The target is a DUF7667 family protein from Paenibacillus, possibly a single domain of it: MAIMIHPVQRRLAELTIKMLQGGLNLFEASEMMHCLRANADLVQKIDGYKEAAYAAQCNEQMDLVMHFSQKLDEMEAKCT

The starting binder is a nanobody (VHH), numbered sequentially along its chain: EVQLVESGGGLVQAGGSLRLSCVASGITIATNSNAWYRQPPGNERDWVATIFDDEAVYADSVKGRFTVSRDNAKNTLYLQMNSLEPEDTATYYCWDFDDDIWGQGTLVTVSS

Predicted structure:
């Protein structure tokens, strides 16, 4: 069973390690801020789809369950 | 230049009703998933409801009292809030899942 990492998480980890070892130049610091914002948006979107899917499942609204589950699958497909 | 703008908040007595509006500009919301969240004073933002393809799901705390709808011609999301309770006091935000954009919020205060 493979643990998957989103590209935003991978890049953020690389920039963090570089920052801790010697610091970032101006362009790398800007990229890190972009990655931080992208990571926050990713987490909120995943949590939002999960909450909506769970509520839809409890109500047996299966068209919505399928829709939100498909969105989550699409986001997972971007991970390696 | 993409934005969501909430309106309709205000002071209301317990048991009353309010309708919130969220007007979208720079995007079309008709085919998107949209949600309402709320942030009670001093607390974290909580999920209220989500709508897709004119079908909605609700948090247990608001089910039966709140209704989400959309007017695609006006590019506007609505939240009809009935039987309001003091615990519903919060700043209410709309959110678009597809474009990752939040509104600025509208304050609802429910007095006992």
């Amino acid at each position: 069973m493979a643990i998957m990492i989103h590209p935003v998480q991978r890049r953020l980890a690389e920039l963090t390690i570089k920052m801790l070892q010697g610091g970032l130049n101006l362009f790398e610091a800007s990229e890190m801020m972009h990655c931080l914002r992208a990571n926050a948006d990713l987490v909120q979107k995943i949590d939002g789809y999960k909450e909506a899917a769970y509520a839809a499942q409890c109500n047996e609204q299966m068209d919505l369950v399928m829709h939100f589950s498909q969105k989550l699958d699409e986001m997972e497909a971007k991970c390696t | 230049e993409v934005q969501l703008v909430e309106s309709g908040g205000g002071l209301v007595q317990a048991g009353g009703s309010l309708r919130l509006s969220c007007v979208a500009s720079g995007i079309t919301i008709a085919t998107n998933s949209n949600a309402w969240y709320r942030q009670p004073p001093g607390n974290e933002r909580d999920w209220v409801a989500t709508i897709f393809d004119d079908e909605a799901v609700y948090a247990d705390s608001v089910k039966g009292r709140f209704t989400v709808s959309r007017d695609n011609a006006k590019n506007t999301l609505y939240l009809q809030m009935n039987s309001l309770e003091p615990e519903d006091t919060a700043t209410y935000y709309c959110w678009d899942f597809d474009d990752d954009i939040w509104g600025q919020g509208t304050l609802v205060t429910v007095s006992s």

The site is a largely helical surface running from target D41 to K71, with Q61 in a loop. The binder's CDR2 lies against target A52, A55, A56, L64 and F68, its CDR1 reaches H67, and its CDR3 meets K45, G48 and Y49. All structures and the effects of all edits are computed rather than measured. Each mutant is built on and compared with the reference, the best design up to that point.

## Mutant 1

Following V to F at position 57 and D to N at position 100, the complex shows greatly impaired predicted binding, with no reliable pose. In the reference, binder V57 rests on target A52, A55 and A56, and binder D100 forms a salt bridge with target K45. A bulky ring may crowd the alanines, and the amide removes the charge pairing, but the two effects cannot be separated.

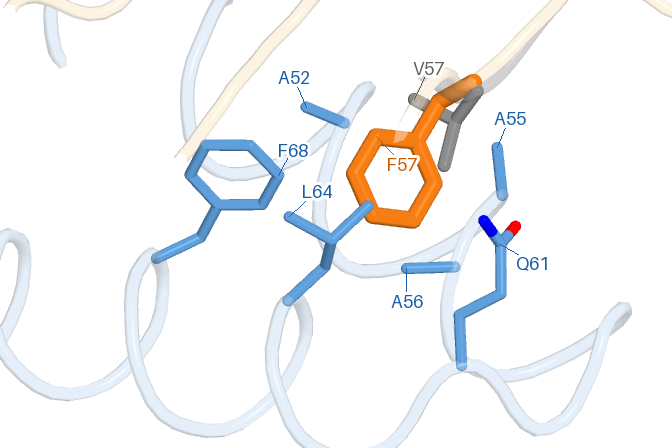
V to F at position 57, overlaid on the earlier pose near target A52, A55 and A56, with the old side chain gray, the new one orange and target residues blue. Dashes in these pictures mark polar contacts in a single prediction; the description keeps to bonds found in a majority of the models.

## Mutant 2

In the variant with V to L at position 57, the modelled interaction is greatly weakened, and the binder cannot be placed with confidence. Leucine is as nonpolar as valine but longer and differently branched, which suggests that shape matters against the target's three alanines.

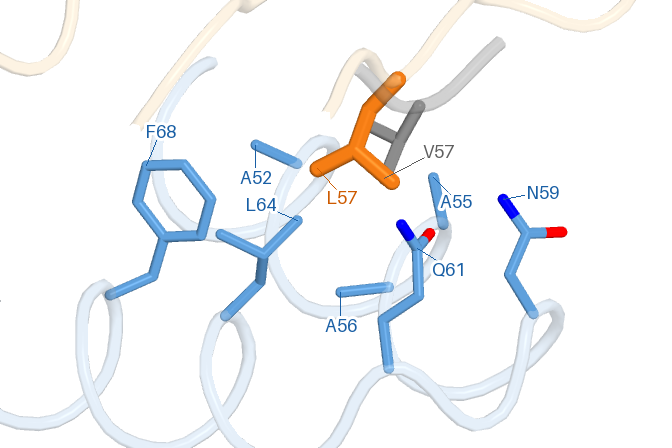
V to L at position 57, with target A52, A55 and A56.

## Mutant 3

Introduced into this binder, E to A at position 55 is a predicted setback. Alanine still touches target L64 but loses the hydrogen bond and packing with target Q61. Those contacts apparently outweigh any repulsion between the glutamate and nearby target D63.

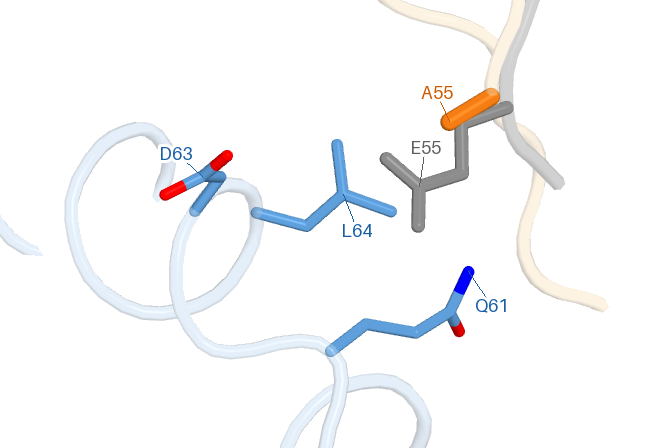
E to A at position 55, with target Q61, D63 and L64.

## Mutant 4

Following T to V at position 50 and A to V at position 56, the target is expected to be bound far worse, and no dependable pose emerges. In the reference, binder T50 contacts target A52 and F68, and the backbone of binder A56 hydrogen-bonds to target Q61. Either the lost hydroxyl or the added bulk could disturb CDR2.

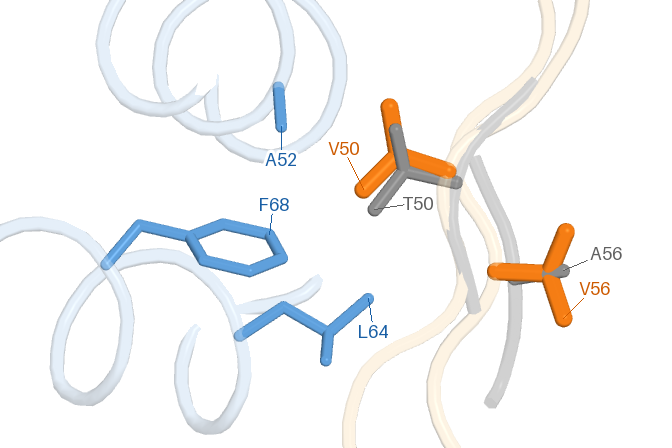
T to V at position 50 and A to V at position 56, overlaid on the earlier pose near target A52, L64 and F68.

## Mutant 5

With F to A at position 52 and D to R at position 98, computed binding is severely impaired and the pose is uncertain. Alanine removes the ring that covers target L64 and H67. Arginine brings positive charge near target K45 and K71, which binder D98 only grazes. Both are plausible liabilities.

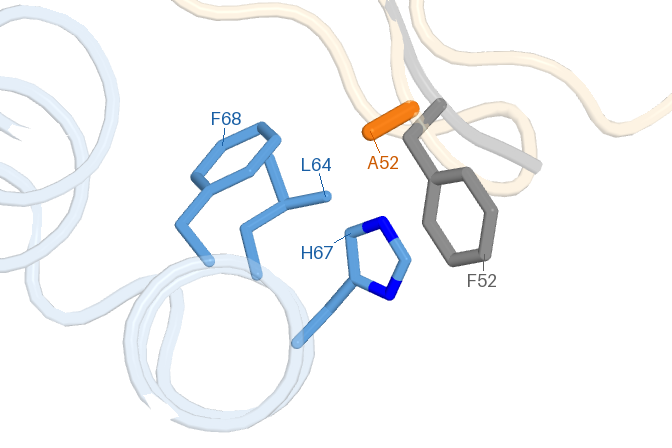
F to A at position 52, overlaid on the earlier pose near target L64, H67 and F68.

## Mutant 6

In the variant with S to G at position 33, T to G at position 50 and D to A at position 100, the predicted interaction is much weaker, with no trustworthy pose. The edits remove side chains that hydrogen-bond to target H67, rest on A52 and F68, and pair with K45, respectively. The glycines may also loosen the backbone.

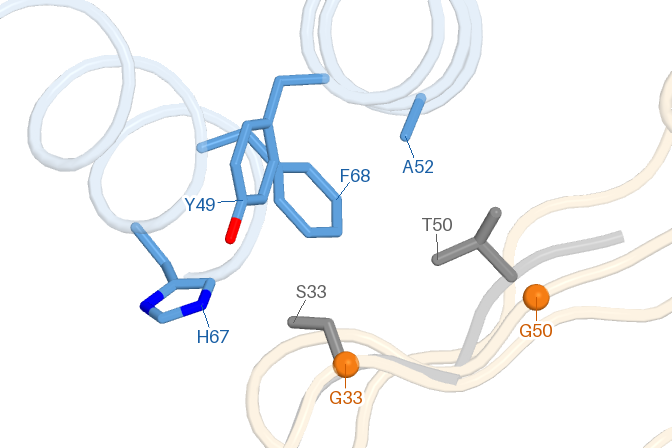
S to G at position 33 and T to G at position 50, overlaid on the earlier pose near target A52, H67 and F68.

## Mutant 7

Together, V to P at position 57 and D to Y at position 100 are a large predicted setback, leaving the binder's placement unresolved. Proline could distort the backbone facing the target's alanines, while tyrosine replaces the salt bridge to target K45 with a bulky ring. Neither edit is isolated.

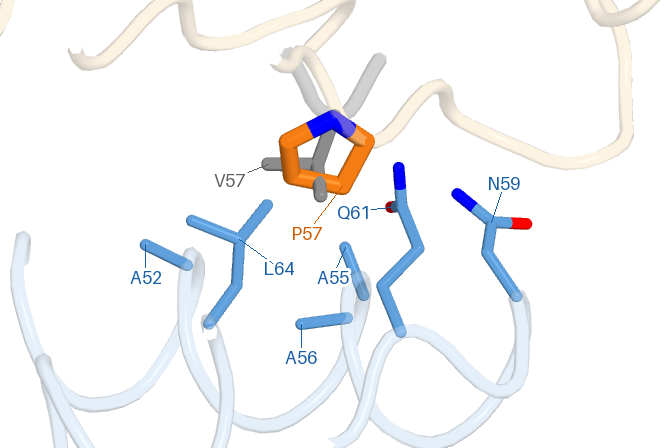
V to P at position 57, with target A52, A55 and A56.

## Mutant 8

Following D to E at position 98, the target is predicted to be bound better. Both acids only brush target K45, Y49 and K71, and the longer glutamate adds a marginal contact with H67. These faint contacts do not explain the gain. The edit is carried forward into a new reference.

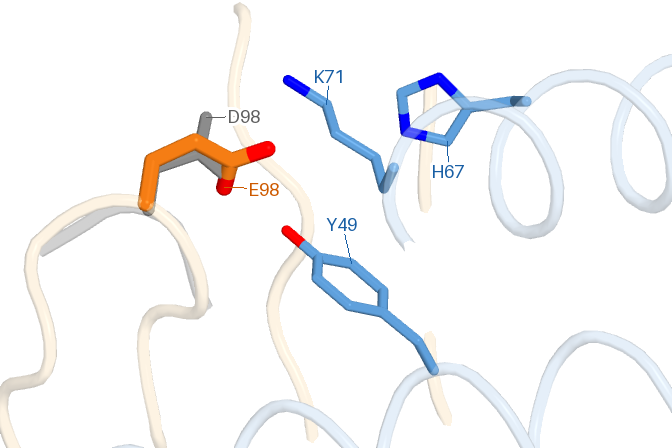
D to E at position 98, with target Y49, H67 and K71.

## Mutant 9

Following V to I at position 57, the complex shows impaired predicted binding. Isoleucine contacts the same three target alanines, but binder E55 loses its hydrogen bond to target Q61. Even one extra carbon may displace CDR2, consistent with the leucine result.

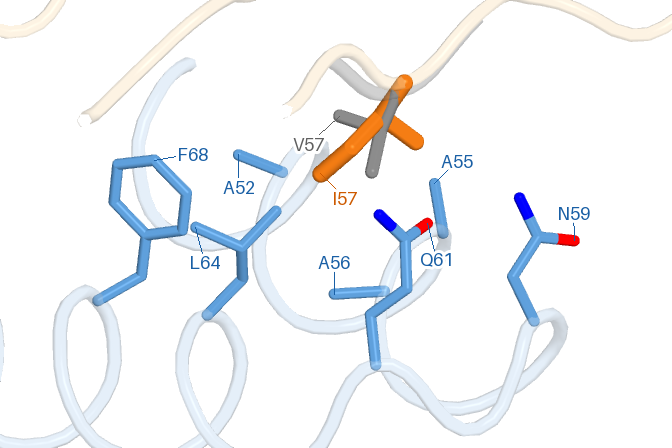
V to I at position 57, with target A52, A55, A56 and Q61.

## Mutant 10

In the variant with S to D at position 33 and D to L at position 100, the modelled interaction is strengthened. Where serine hydrogen-bonds only to target H67, aspartate bonds to and packs against both Y49 and H67. Leucine gives up the salt bridge but lies against target D41 and K45, plausibly suiting the lysine's hydrocarbon stem and removing an acid from beside D41.

Elsewhere, binder F52 gains contact with target F68, binder F97 packs against K45, and binder E98 hydrogen-bonds to Y49. The gain belongs to the pair, and both edits enter the reference.

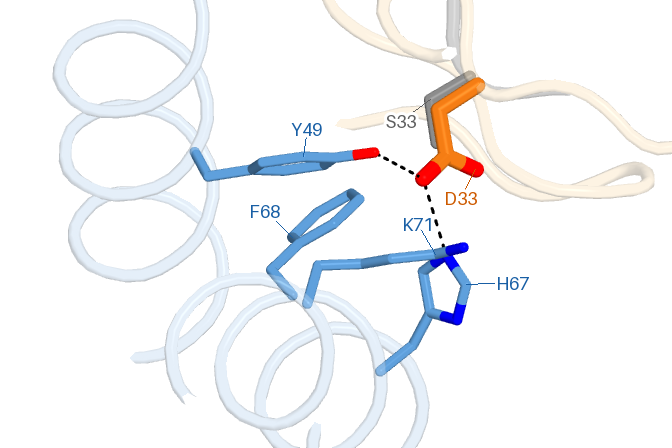
S to D at position 33, with target Y49 and H67.

## Mutant 11

Together, F to Y at position 52, Y to Q at position 58 and F to Y at position 97 are about neutral for predicted binding. Both new rings keep the packing of the old ones, and position 58 stays peripheral to target A55. Binder Y97 hydrogen-bonds to the backbone of target G48, while its own backbone bond to K45 disappears. The hydroxyls seem tolerated, but the reference is retained.

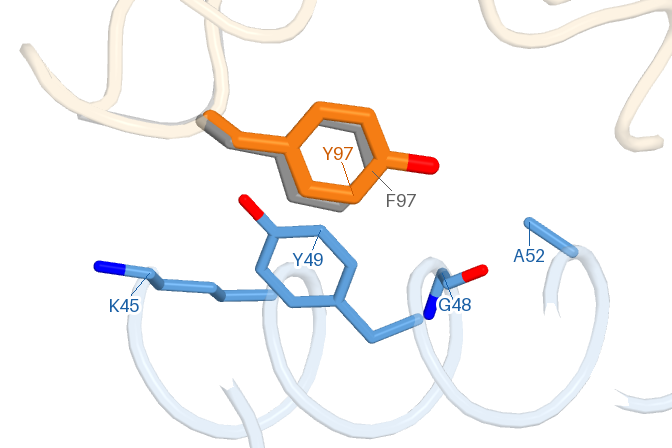
F to Y at position 97, with target K45, G48 and Y49.

## Mutant 12

Following N to L at position 34, F to V at position 52 and D to N at position 99, the target is expected to be bound better. Binder positions 34 and 99 make no stable target contact before or after. Valine keeps the ring's contacts with target L64, H67 and F68, and binder V57 now also reaches L64 and F68. The smaller side chain may let CDR2 settle closer, although indirect effects of the other edits remain possible. All three are carried forward.

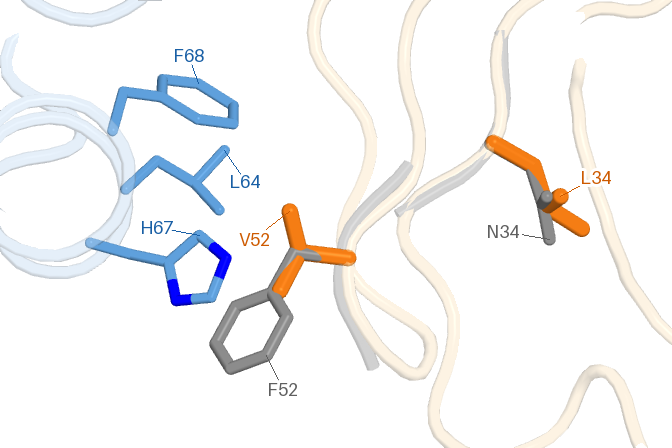
F to V at position 52 and N to L at position 34, with target L64, H67 and F68.

## Mutant 13

With V to L at position 52 and F to I at position 97, the complex shows greatly impaired computed binding. Leucine loses target F68, and isoleucine loses target G48 and the backbone bond to K45. Binder T50 and V57 also part from target A52 and L64, respectively. A flat ring probably fits the surface over glycine better than a branched chain does, though either edit may be responsible.

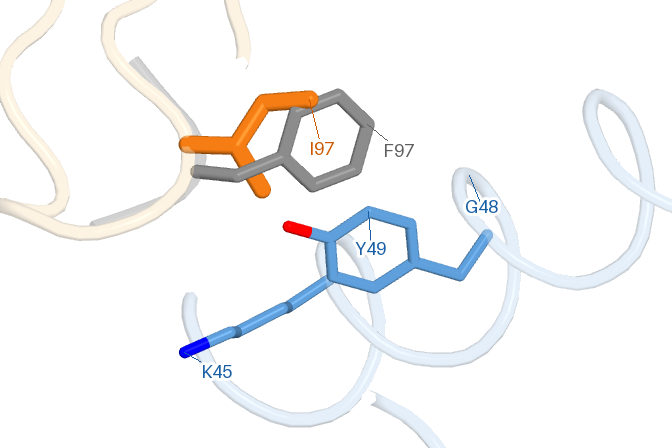
F to I at position 97, with target K45, G48 and Y49.

## Mutant 14

In the variant with A to Q at position 56 and W to D at position 95, the predicted interaction is greatly weakened. Binder Q56 keeps the backbone bond to target Q61. Aspartate gains a salt bridge with target K45 but loses the tryptophan's packing on Q44. Framework contacts with Q44 rearrange, and binder T50 and V57 both leave target A52. A charge pair appears to be a poor substitute for the broad ring, although glutamine may contribute.

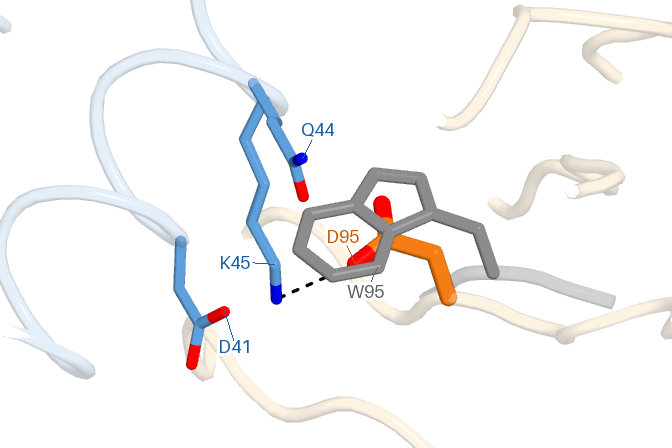
W to D at position 95, with target D41, Q44 and K45.

## Mutant 15

Introduced together, W to E at position 95, F to L at position 97 and L to M at position 100 are a major predicted setback. Glutamate makes no lasting target contact, leucine stops packing on target K45 and G48, and methionine loses target D41. Binder Y37 also loses its hydrogen bond to target Q44. Removing both CDR3 rings is a likely cause.

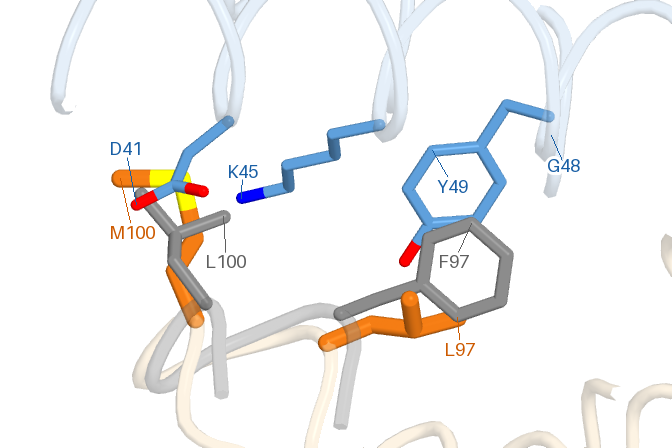
F to L at position 97 and L to M at position 100, with target D41, K45, G48 and Y49.

## Mutant 16

Following V to H at position 52 and D to T at position 54, the target is predicted to be bound about as well as by the reference, which stands. Histidine keeps all three of valine's contacts and adds a hydrogen bond to target H67, while position 54 remains off the interface. Losses elsewhere may offset the new bond: binder W47 leaves target A52, V57 leaves L64, and E55 no longer bonds to Q61.

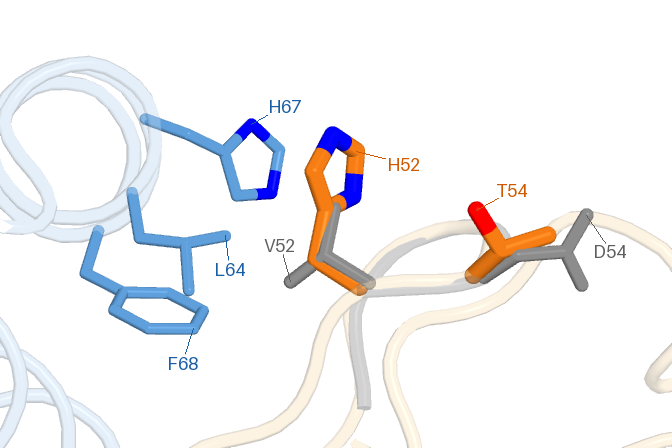
V to H at position 52 and D to T at position 54, with target L64, H67 and F68.

## Mutant 17

Following E to L at position 98, the complex shows essentially unchanged predicted binding. In the current reference, binder E98 forms a salt bridge with target K71. Leucine makes no stable contact, and the backbone bond from binder F97 to target K45 is also lost. Neither interaction appears essential in this background. The edit is not kept.

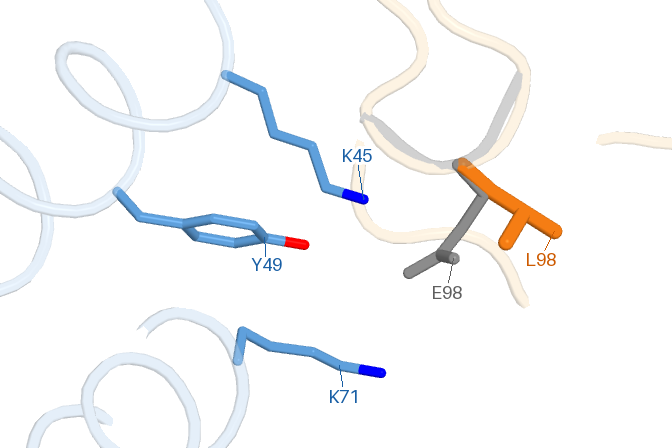
E to L at position 98, with target K45, Y49 and K71.

## Mutant 18

In the variant with E to Q at position 55 and L to D at position 100, the modelled interaction is weakened. Glutamine keeps contact with target L64 but loses the hydrogen bond to Q61. Aspartate restores the salt bridge with target K45, yet neither it nor binder W95 now packs against that lysine. Either loss could account for the result.

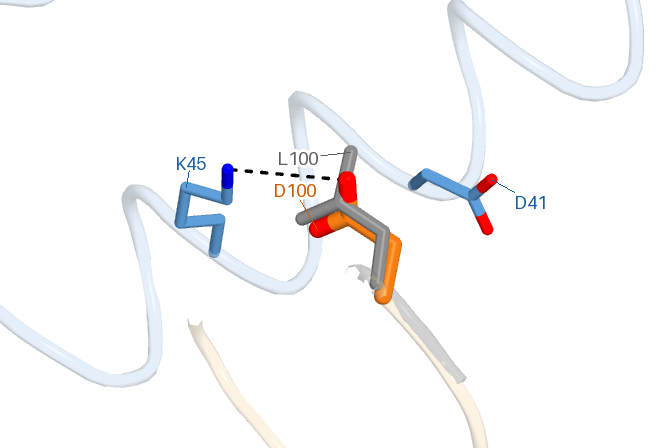
L to D at position 100, with target D41 and K45.

## The resulting design

The best design is mutant 12, which has a confidently modelled interface and is predicted to bind far better than the starting nanobody. It carries S to D at position 33, N to L at 34, F to V at 52, D to E at 98, D to N at 99 and D to L at 100.

Its sequence is: EVQLVESGGGLVQAGGSLRLSCVASGITIATNDLAWYRQPPGNERDWVATIVDDEAVYADSVKGRFTVSRDNAKNTLYLQMNSLEPEDTATYYCWDFENLIWGQGTLVTVSS

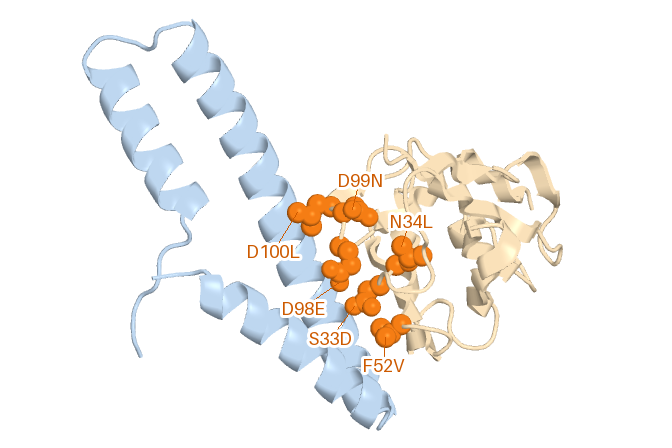
The whole final complex, with the target pale blue, the binder pale orange and side chains that differ from the start as orange spheres.

## What the target wants from a binder

Against the target's alanine patch, the predictions favor valine at binder position 57, supported by W47 and T50; even leucine or isoleucine at 57 is detrimental. Position 52 is more permissive, with valine, phenylalanine, tyrosine and histidine all covering target L64, H67 and F68. Around target Q44, K45, G48 and Y49, the favored designs use aromatic rings at binder positions 95 and 97, with leucine at 100.

The favored polar contacts join binder D33 to target Y49 and H67, and binder E55 and the A56 backbone to target Q61. Glutamate is preferred to aspartate at binder position 98, although its salt bridge appears dispensable.

The predictions argue against enlarging position 57 or trimming position 55 to alanine. Less certainly, because these edits come in combination, they also disfavor replacing T50, placing alanine or leucine at 52, removing the CDR3 rings, and trading packing on target K45 for a salt bridge.